The target is a DUF721 domain-containing protein from Actinomycetota.

Target sequence: MNANRGPQRIDASLEKLLGNLNAPSVDVLDVIFRAWGSIVGPDLAEHTRPGSIDGDLLTVTADDPTWAAEFRWLEKEVVARLAEATGSDRIHRLHVRVSRGS

Starting nanobody, numbered sequentially along the chain: QVQLVESGGGSVQAGGSLRLSCAASGVTISDFLLGWFRQAPGKQREFVAAIDRSGDSTYYADSVKGRFTITRDNAKNTMYLQMDSLKPEDTAVYYCNAKLLRLGAPTADYWGQGTQVTVSS

Predicted starting complex, target first:
Amino acid sequence: MNANRGPQRIDASLEKLLGNLNAPSVDVLDVIFRAWGSIVGPDLAEHTRPGSIDGDLLTVTADDPTWAAEFRWLEKEVVARLAEATGSDRIHRLHVRVSRGS
Amino acid sequence: QVQLVESGGGSVQAGGSLRLSCAASGVTISDFLLGWFRQAPGKQREFVAAIDRSGDSTYYADSVKGRFTITRDNAKNTMYLQMDSLKPEDTAVYYCNAKLLRLGAPTADYWGQGTQVTVSS
Repeated sequence: MNANRGPQRIDASLEKLLGNLNAPSVDVLDVIFRAWGSIVGPDLAEHTRPGSIDGDLLTVTADDPTWAAEFRWLEKEVVARLAEATGSDRIHRLHVRVSRGS
Repeated sequence: QVQLVESGGGSVQAGGSLRLSCAASGVTISDFLLGWFRQAPGKQREFVAAIDRSGDSTYYADSVKGRFTITRDNAKNTMYLQMDSLKPEDTAVYYCNAKLLRLGAPTADYWGQGTQVTVSS
């Protein structure tokens, strides 16, 4: 007698839990991390990485100021691709910082 | 065929000045973000300075801020690095770089061959 507690119920419970944490859905974070290269292209992906999401702000770390400046220049296009890749328009802004090194 | 050619390198005493030039051919630099990098023997290449397409924003490594000035002259298809108050630790091969990145299109990331700067105490 588990028909009423099937996938529909499991999906609803998971979505409610994620919403109660006031955080982006797991699907949004997973898509961004998995698809970073297709979102920003292979050259930017070698020199940038997504970090954290806070509200509508995605933090991106770049290897040096020239990659950071190019990334900031492309902000509108990157935001559009993020919306396309994730199916969500939650992210509207980028904060690009430069890695202090490793 | 795209070429970036650095010039103006040489030897100078500590406290002295040099002006590096980077002349471009086969591309119009007005569309590009321009930068200078340097590599000392046995070290990784490091960022020095960059200037955006409009010339309104400049970026400097902490080690050179206040001493180096990057400029661009789009009419001459050339950028410059004025290096003042030079120190022995500024000794390196200096490379110019031009970047134009566009999503969904081939990227442009061009490098010069380098010019030696040697600062003696």

Every structure and effect here comes from comparing computer predictions, and none has been measured.

Is the effect of G104T/D109N on predicted affinity enhancing, neutral or detrimental? Both positions lie in the binder's CDR3 loop, where G104 grazes the target's R81 and D109 rests against the target's W67. The effect is detrimental, so the starting design stays. T104 only brushes target residues E77 and R81, while N109 keeps little contact with W67. That weakened contact or the loss of glycine's flexibility could be responsible.

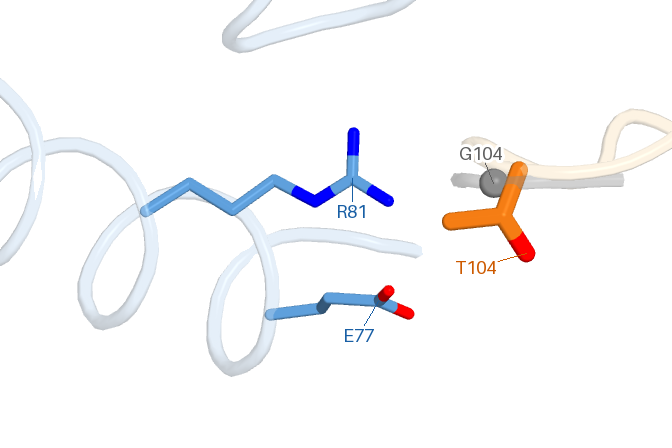
G104T beside the target's E77 and R81, with the old side chain in gray, the new one in orange and target residues in blue. Only one of the repeated predictions is pictured each time, with dashes for its possible hydrogen bonds; the text follows the consensus of the predictions, so the two can differ.

Could Y59F/R102Y give the binder a tighter hold? Y59, in CDR2, lies against the target's A69, and R102, in CDR3, just reaches the target's L74. No, the predicted hold is far looser, and the variant has no reliable bound position. One mutation removes a hydroxyl and the other trades a positive charge for a ring, but the modest original contacts don't explain so large a drop.

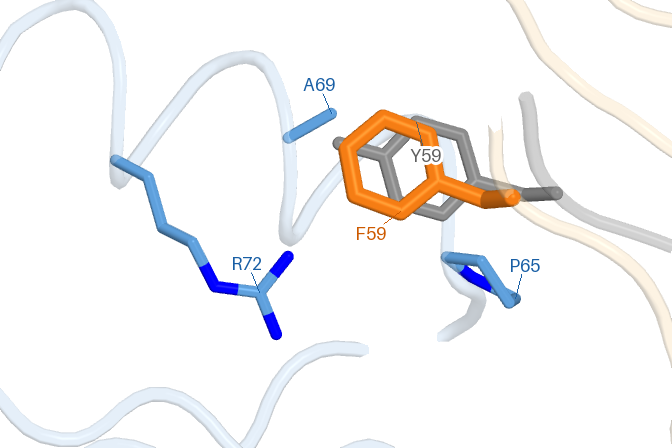
Y59F with the target's P65, A69 and R72.

What does R53K/L103V do to binding strength? R53, in CDR2, forms a salt bridge with the target's E70 and leans on its W73. L103, in CDR3, nestles among the target's V40, L74, E77, V78 and R81, and its backbone hydrogen-bonds to R81. Predicted strength falls sharply, leaving no dependable picture of the complex. Lysine keeps the charge but lacks arginine's broad, flat tip, and valine is shorter than leucine, so either could spoil the fit.

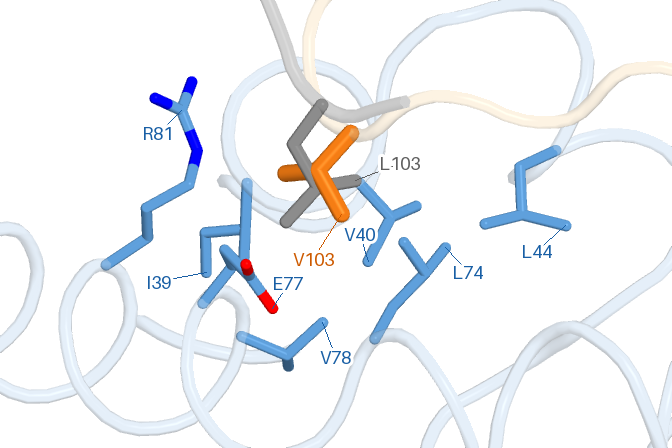
L103V among the target's I39, V40, L44, L74, E77, V78 and R81.

Is binding preserved in the L103Q variant? This step changes only the leucine that sits against the target's V40, L74 and V78. No, predicted binding is greatly reduced, and the binder cannot be placed with confidence. Glutamine is roughly leucine's size but ends in a polar amide, which probably finds few hydrogen-bonding partners among those greasy side chains.

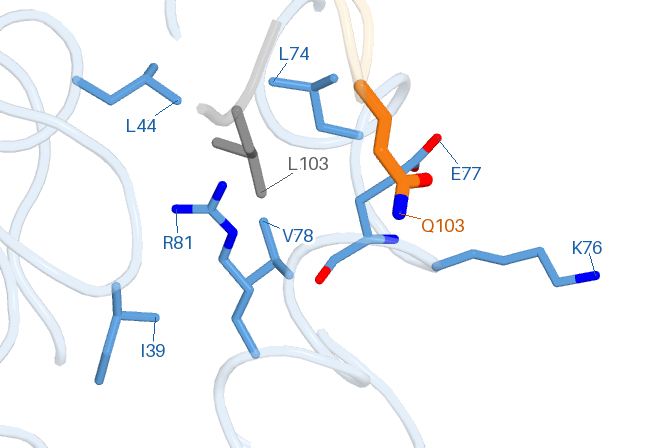
L103Q laid onto the earlier design's pose, near the target's I39, L44, L74, E77, V78 and R81.

How would you classify the effect of D109S, which replaces the binder aspartate lying against the target's W67? It is predicted to be strongly detrimental, with no trustworthy binding arrangement. Serine is shorter and uncharged. One lost contact hardly accounts for the result, so the aspartate may also help CDR3 keep its shape.

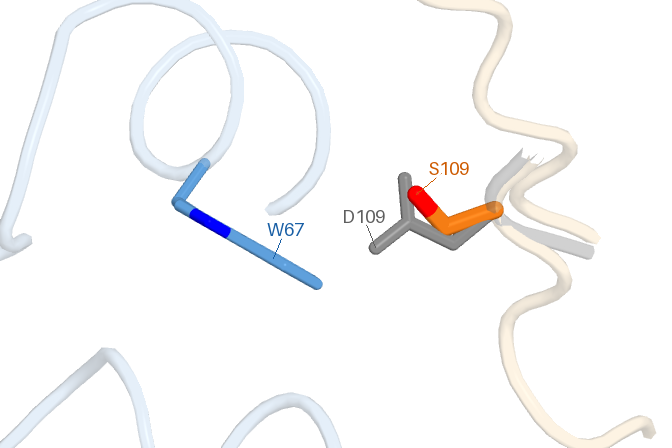
D109S laid onto the earlier design's pose, beside the target's W67.

Might L101K/L103Y tighten the binder's grip? L101, in CDR3, touches the target's L44, W67, E70 and L74 and makes a backbone hydrogen bond to E70, while L103 covers the neighboring patch around the target's V40 and V78. No, the modelled grip is much weaker, and the binder's placement becomes uncertain. A charge at one position and a bulky ring at the other both seem ill suited to this largely hydrophobic surface, though their effects can't be separated here.

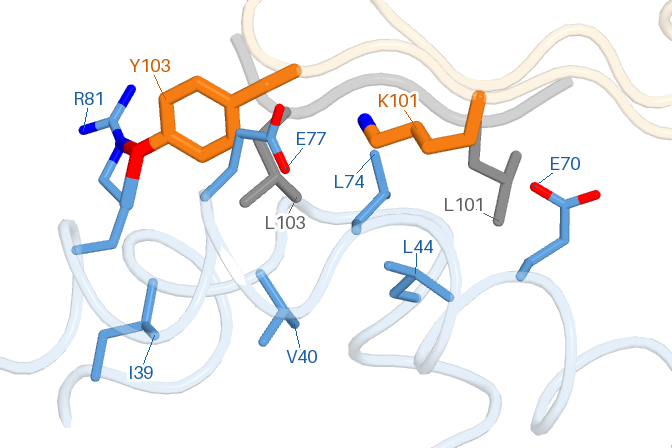
L101K/L103Y with the target's V40, L44, E70, L74, E77 and R81.

What impact does K99R/T107I have on binding strength? In CDR3, K99 hydrogen-bonds to the target's T66 and lies against T66 and W67, while T107 touches and hydrogen-bonds to the target's D43. Predicted strength is about the same, and the mutations are not kept. R99 retains the bond to T66 and contacts W67 and E70. I107 has no hydroxyl to offer D43, but packs against both D43 and W67. Meanwhile, the binder's L101 loses its packing with W67 and E70, so gains and losses appear to cancel.

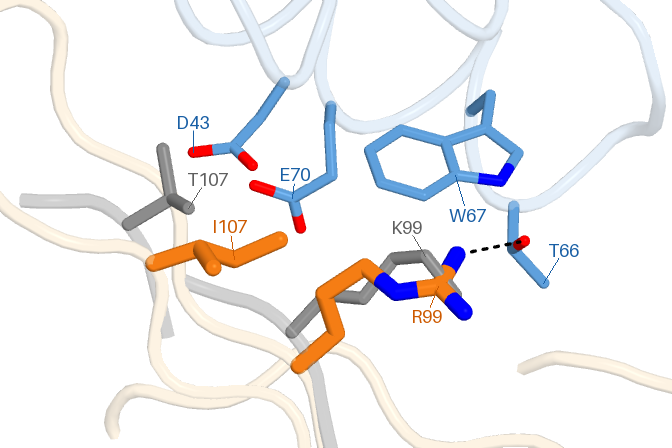
K99R/T107I beside the target's D43, T66, W67 and E70.

Does binding survive intact with L103P, which replaces the leucine spanning the target's surface from V40 to R81? No, it is predicted to weaken. Proline touches only the target's L74, and the backbone hydrogen bond to R81 is gone. The binder also shifts, and L33, in CDR1, loses contact with the target's E70. Proline's compact ring probably cannot fill the space leucine did, and it restricts the loop's backbone as well.

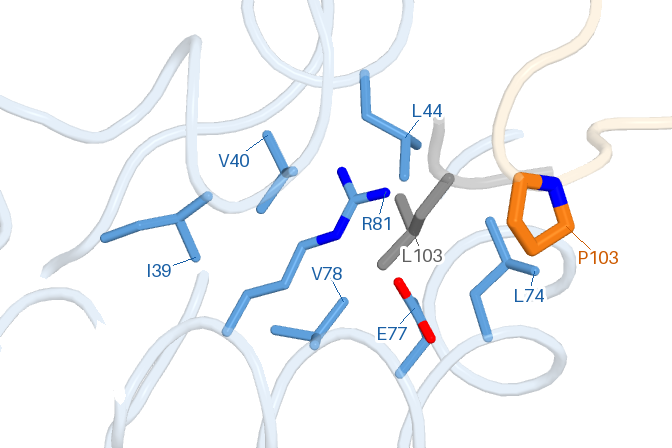
L103P among the target's I39, V40, L44, L74, E77, V78 and R81.

Would R53K/N97V enhance affinity, harm it or leave it alone? The binder's R53 pairs with E70 and rests on W73 of the target, whereas N97, at the base of CDR3, only skims the target's T66. The predicted harm is large, and no convincing complex emerges. Both variants carrying R53K have now fared badly, which suggests that positive charge alone may not be enough there. Each includes a second mutation, however, so the case is unproven.

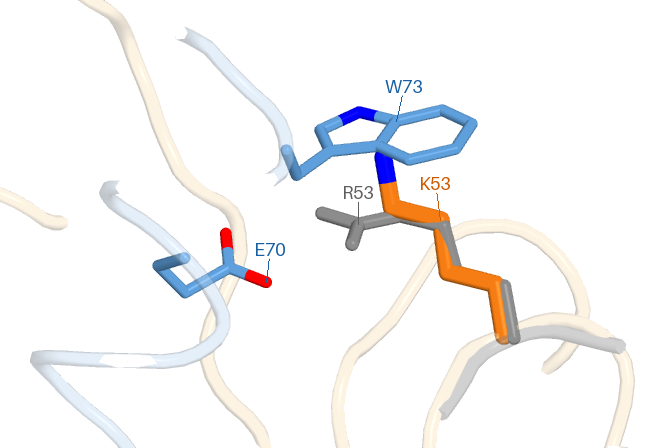
R53K laid onto the earlier design's pose, beside the target's E70 and W73.

Could L103I hold the target more tightly? The leucine it replaces touches the target's V40, L74, E77, V78 and R81. No, the predicted hold stays similar, and leucine remains. Isoleucine keeps all of those neighbors except V78, although the backbone hydrogen bond to R81 is lost. Matching leucine's size and hydrophobic character seems to be enough here, even with the branch in a different place.

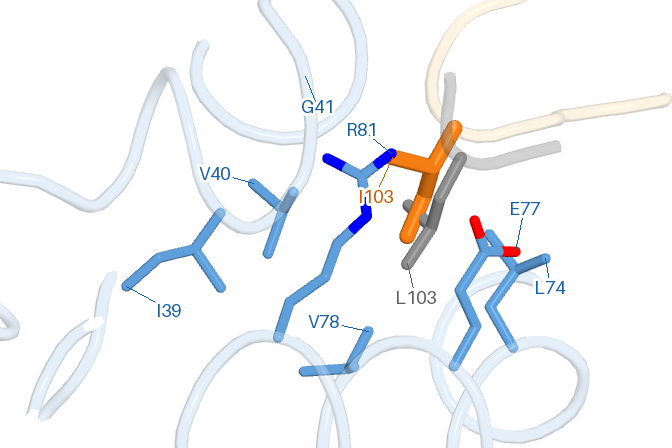
L103I with the target's I39, V40, L74, E77, V78 and R81.

How does binding strength respond to L33F/R53Q? The binder's L33 sits against the target's T66, A69 and E70, and R53 forms its salt bridge with that same glutamate. Computed strength drops steeply, and the binder finds no well-defined position. Glutamine cannot form a salt bridge, and phenylalanine may crowd the space that leucine occupied. Either could contribute.

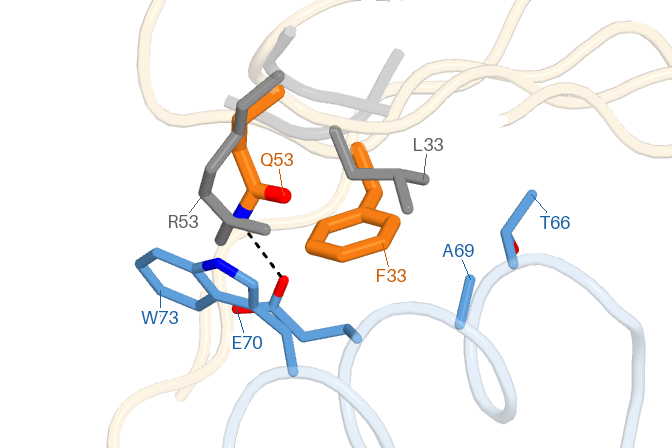
L33F/R53Q beside the target's T66, A69, E70 and W73.

Is binding maintained with L103Y alone, in place of the leucine that meets the target's V40, L74 and V78? No, it is predicted to be far weaker, with no credible bound arrangement. Tyrosine therefore does severe damage even without L101K. Its long, rigid ring and polar hydroxyl probably fit poorly in a spot that accepts leucine and isoleucine.

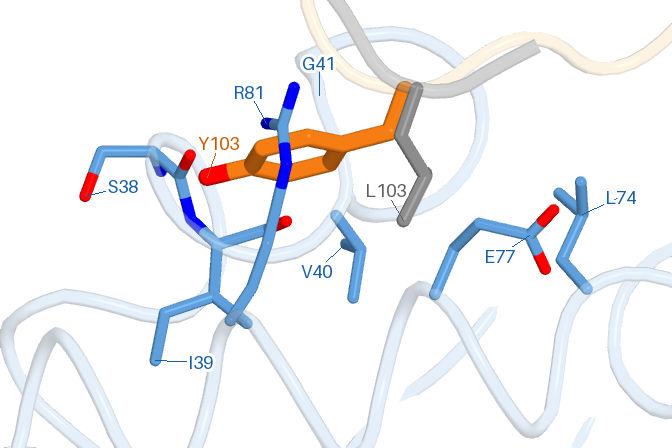
L103Y laid onto the earlier design's pose, near the target's I39, V40, L74, E77 and R81.

Is L103R helpful, neutral or harmful to affinity? Besides its hydrophobic neighbors, the binder's L103 touches the target's acidic E77 and basic R81. The mutation is predicted to be very harmful, and how the variant would sit is unclear. Arginine could in principle pair with E77, but it would also bring a positive charge near R81 and onto a greasy patch, and those costs likely dominate.

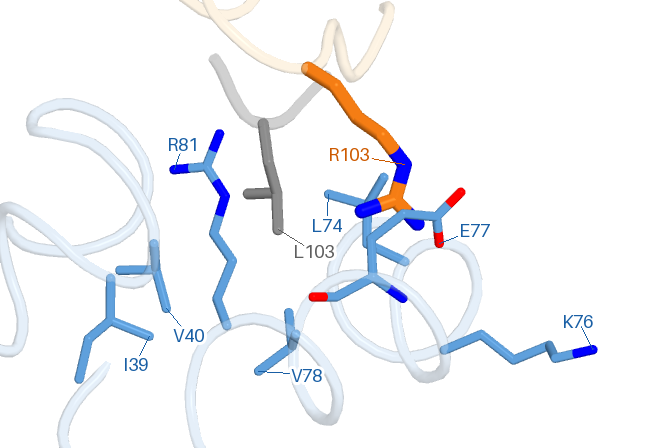
L103R laid onto the earlier design's pose, near the target's V40, L74, E77, V78 and R81.

Can Y59W give the binder a firmer hold? The tyrosine, in CDR2, has the target's A69 as its only packing partner. Yes, the predicted hold is tighter, and this becomes the best design so far. W59 keeps the contact with A69 and also reaches the target's P65. The larger ring system probably covers more of the nonpolar surface these two small residues present on the helix.

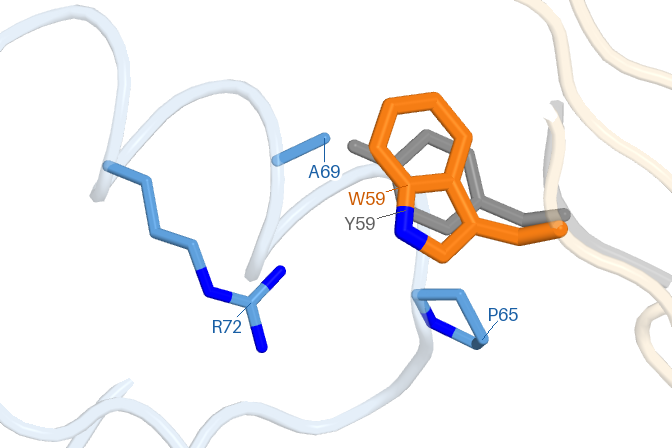
Y59W with the target's P65, A69 and R72.

With W59 in place, what does L100I do to binding strength? L100, in CDR3, makes only glancing contact with the target's E70. Predicted strength decreases greatly, so leucine stays. I100 grazes E70 just as before, and the contacts don't explain the drop. Isoleucine branches closer to the backbone, which might disturb the loop that carries the binder's L101 and L103.

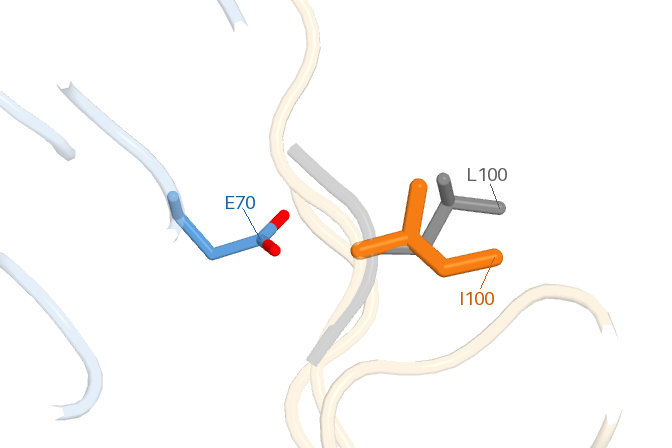
L100I beside the target's E70.

Is binding preserved when G104R/T107S is added to the W59 design? The binder's G104 hardly reaches the target's R81, and T107 both touches and hydrogen-bonds to the target's D43. Predicted binding is preserved and improved, making this the best design so far. R104 forms a salt bridge with the target's E77, though it also sits near the like charge of R81. S107 gives up the packing against D43 but keeps the hydrogen bond. The new bridge is a plausible source of the gain, but neither mutation is tried alone.

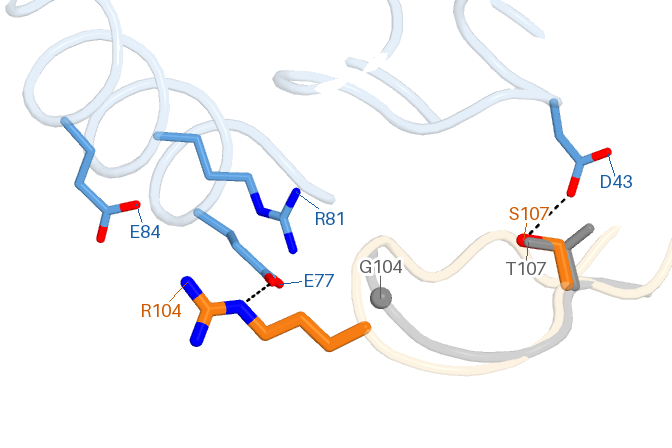
G104R/T107S with the target's D43, E77, R81 and E84.

How should the effect of R53V/L100A on this design be classed? The binder's R53 engages the target's E70 and W73, and L100 lightly touches E70. The prediction is strongly detrimental, with no secure placement of the binder, and both mutations are dropped. Valine has neither the charge for the salt bridge nor arginine's reach. Position 100 has already proved sensitive by itself, though, so alanine there could matter just as much.

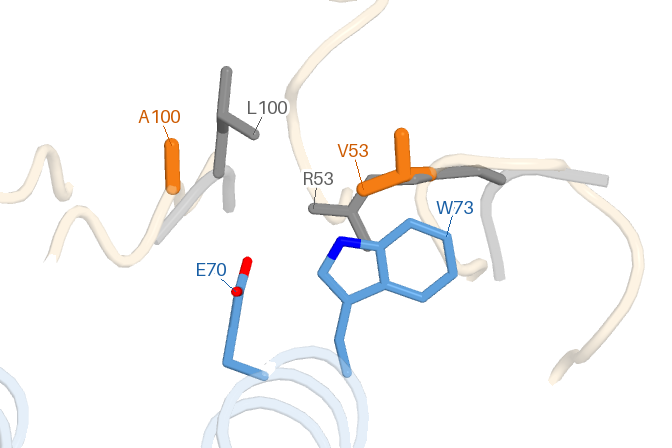
R53V/L100A beside the target's E70 and W73.

Could L101I/R104F strengthen the hold? In the best design so far, L101 lies against the target's L44, W67 and E70, with a backbone hydrogen bond to E70, while R104 pairs with the target's E77 close to R81. Yes, the modelled hold is tighter, and both mutations are kept. I101 retains those interactions and adds the target's L74. F104 packs against E77 and R81, giving up the salt bridge but removing the like-charge pairing. Better nonpolar coverage and less repulsion may both help, even as the binder's D109 loses contact with the target's W67.

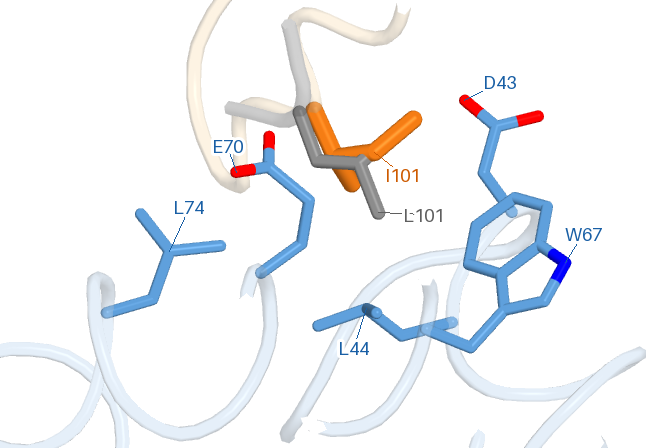
L101I with the target's D43, L44, W67, E70 and L74.

The best design overall carries Y59W/L101I/G104F/T107S. It has a confidently modelled interface and is predicted to bind far better than the starting nanobody.

Final sequence: QVQLVESGGGSVQAGGSLRLSCAASGVTISDFLLGWFRQAPGKQREFVAAIDRSGDSTWYADSVKGRFTITRDNAKNTMYLQMDSLKPEDTAVYYCNAKLIRLFAPSADYWGQGTQVTVSS

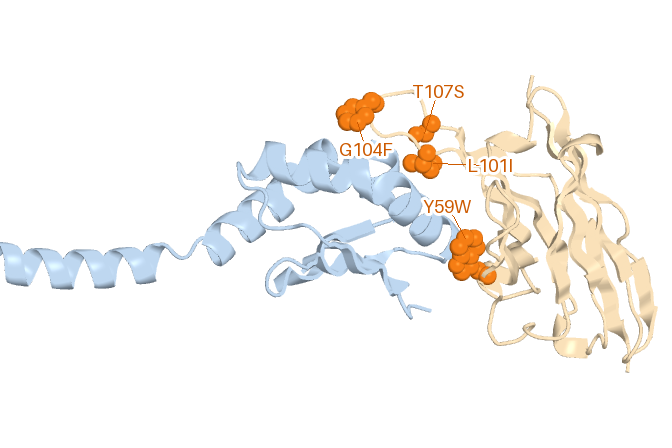
The final complex, with the target in pale blue, the binder in pale orange and the side chains that differ from the start as orange spheres.

Against this mostly helical site, the predictions favor medium-sized aliphatic side chains at binder positions 101 and 103. Leucine or isoleucine at 101 covers the target's L44, W67 and L74, with a backbone hydrogen bond to E70. Position 103 needs the same kind of residue against the target's V40 and L74, and it disfavors glutamine, arginine, tyrosine and proline.

Around that core, the predictions favor tryptophan at binder position 59, over the target's A69. The better designs also have arginine or phenylalanine at 104, facing the target's E77 and R81, and serine at 107, bonding to the target's D43, although these arrive only in paired mutations. The binder's L33 and framework residues F37 and F47 cover the target from D64 to A69, while K99 hydrogen-bonds to T66.

The predictions also favor keeping the binder's R53 against the target's E70 and W73, since every variant that replaces it fares far worse, albeit always with a second mutation. Finally, avoid assuming that lightly contacting CDR3 residues are free to change: L100I and D109S each cause a large predicted loss on their own.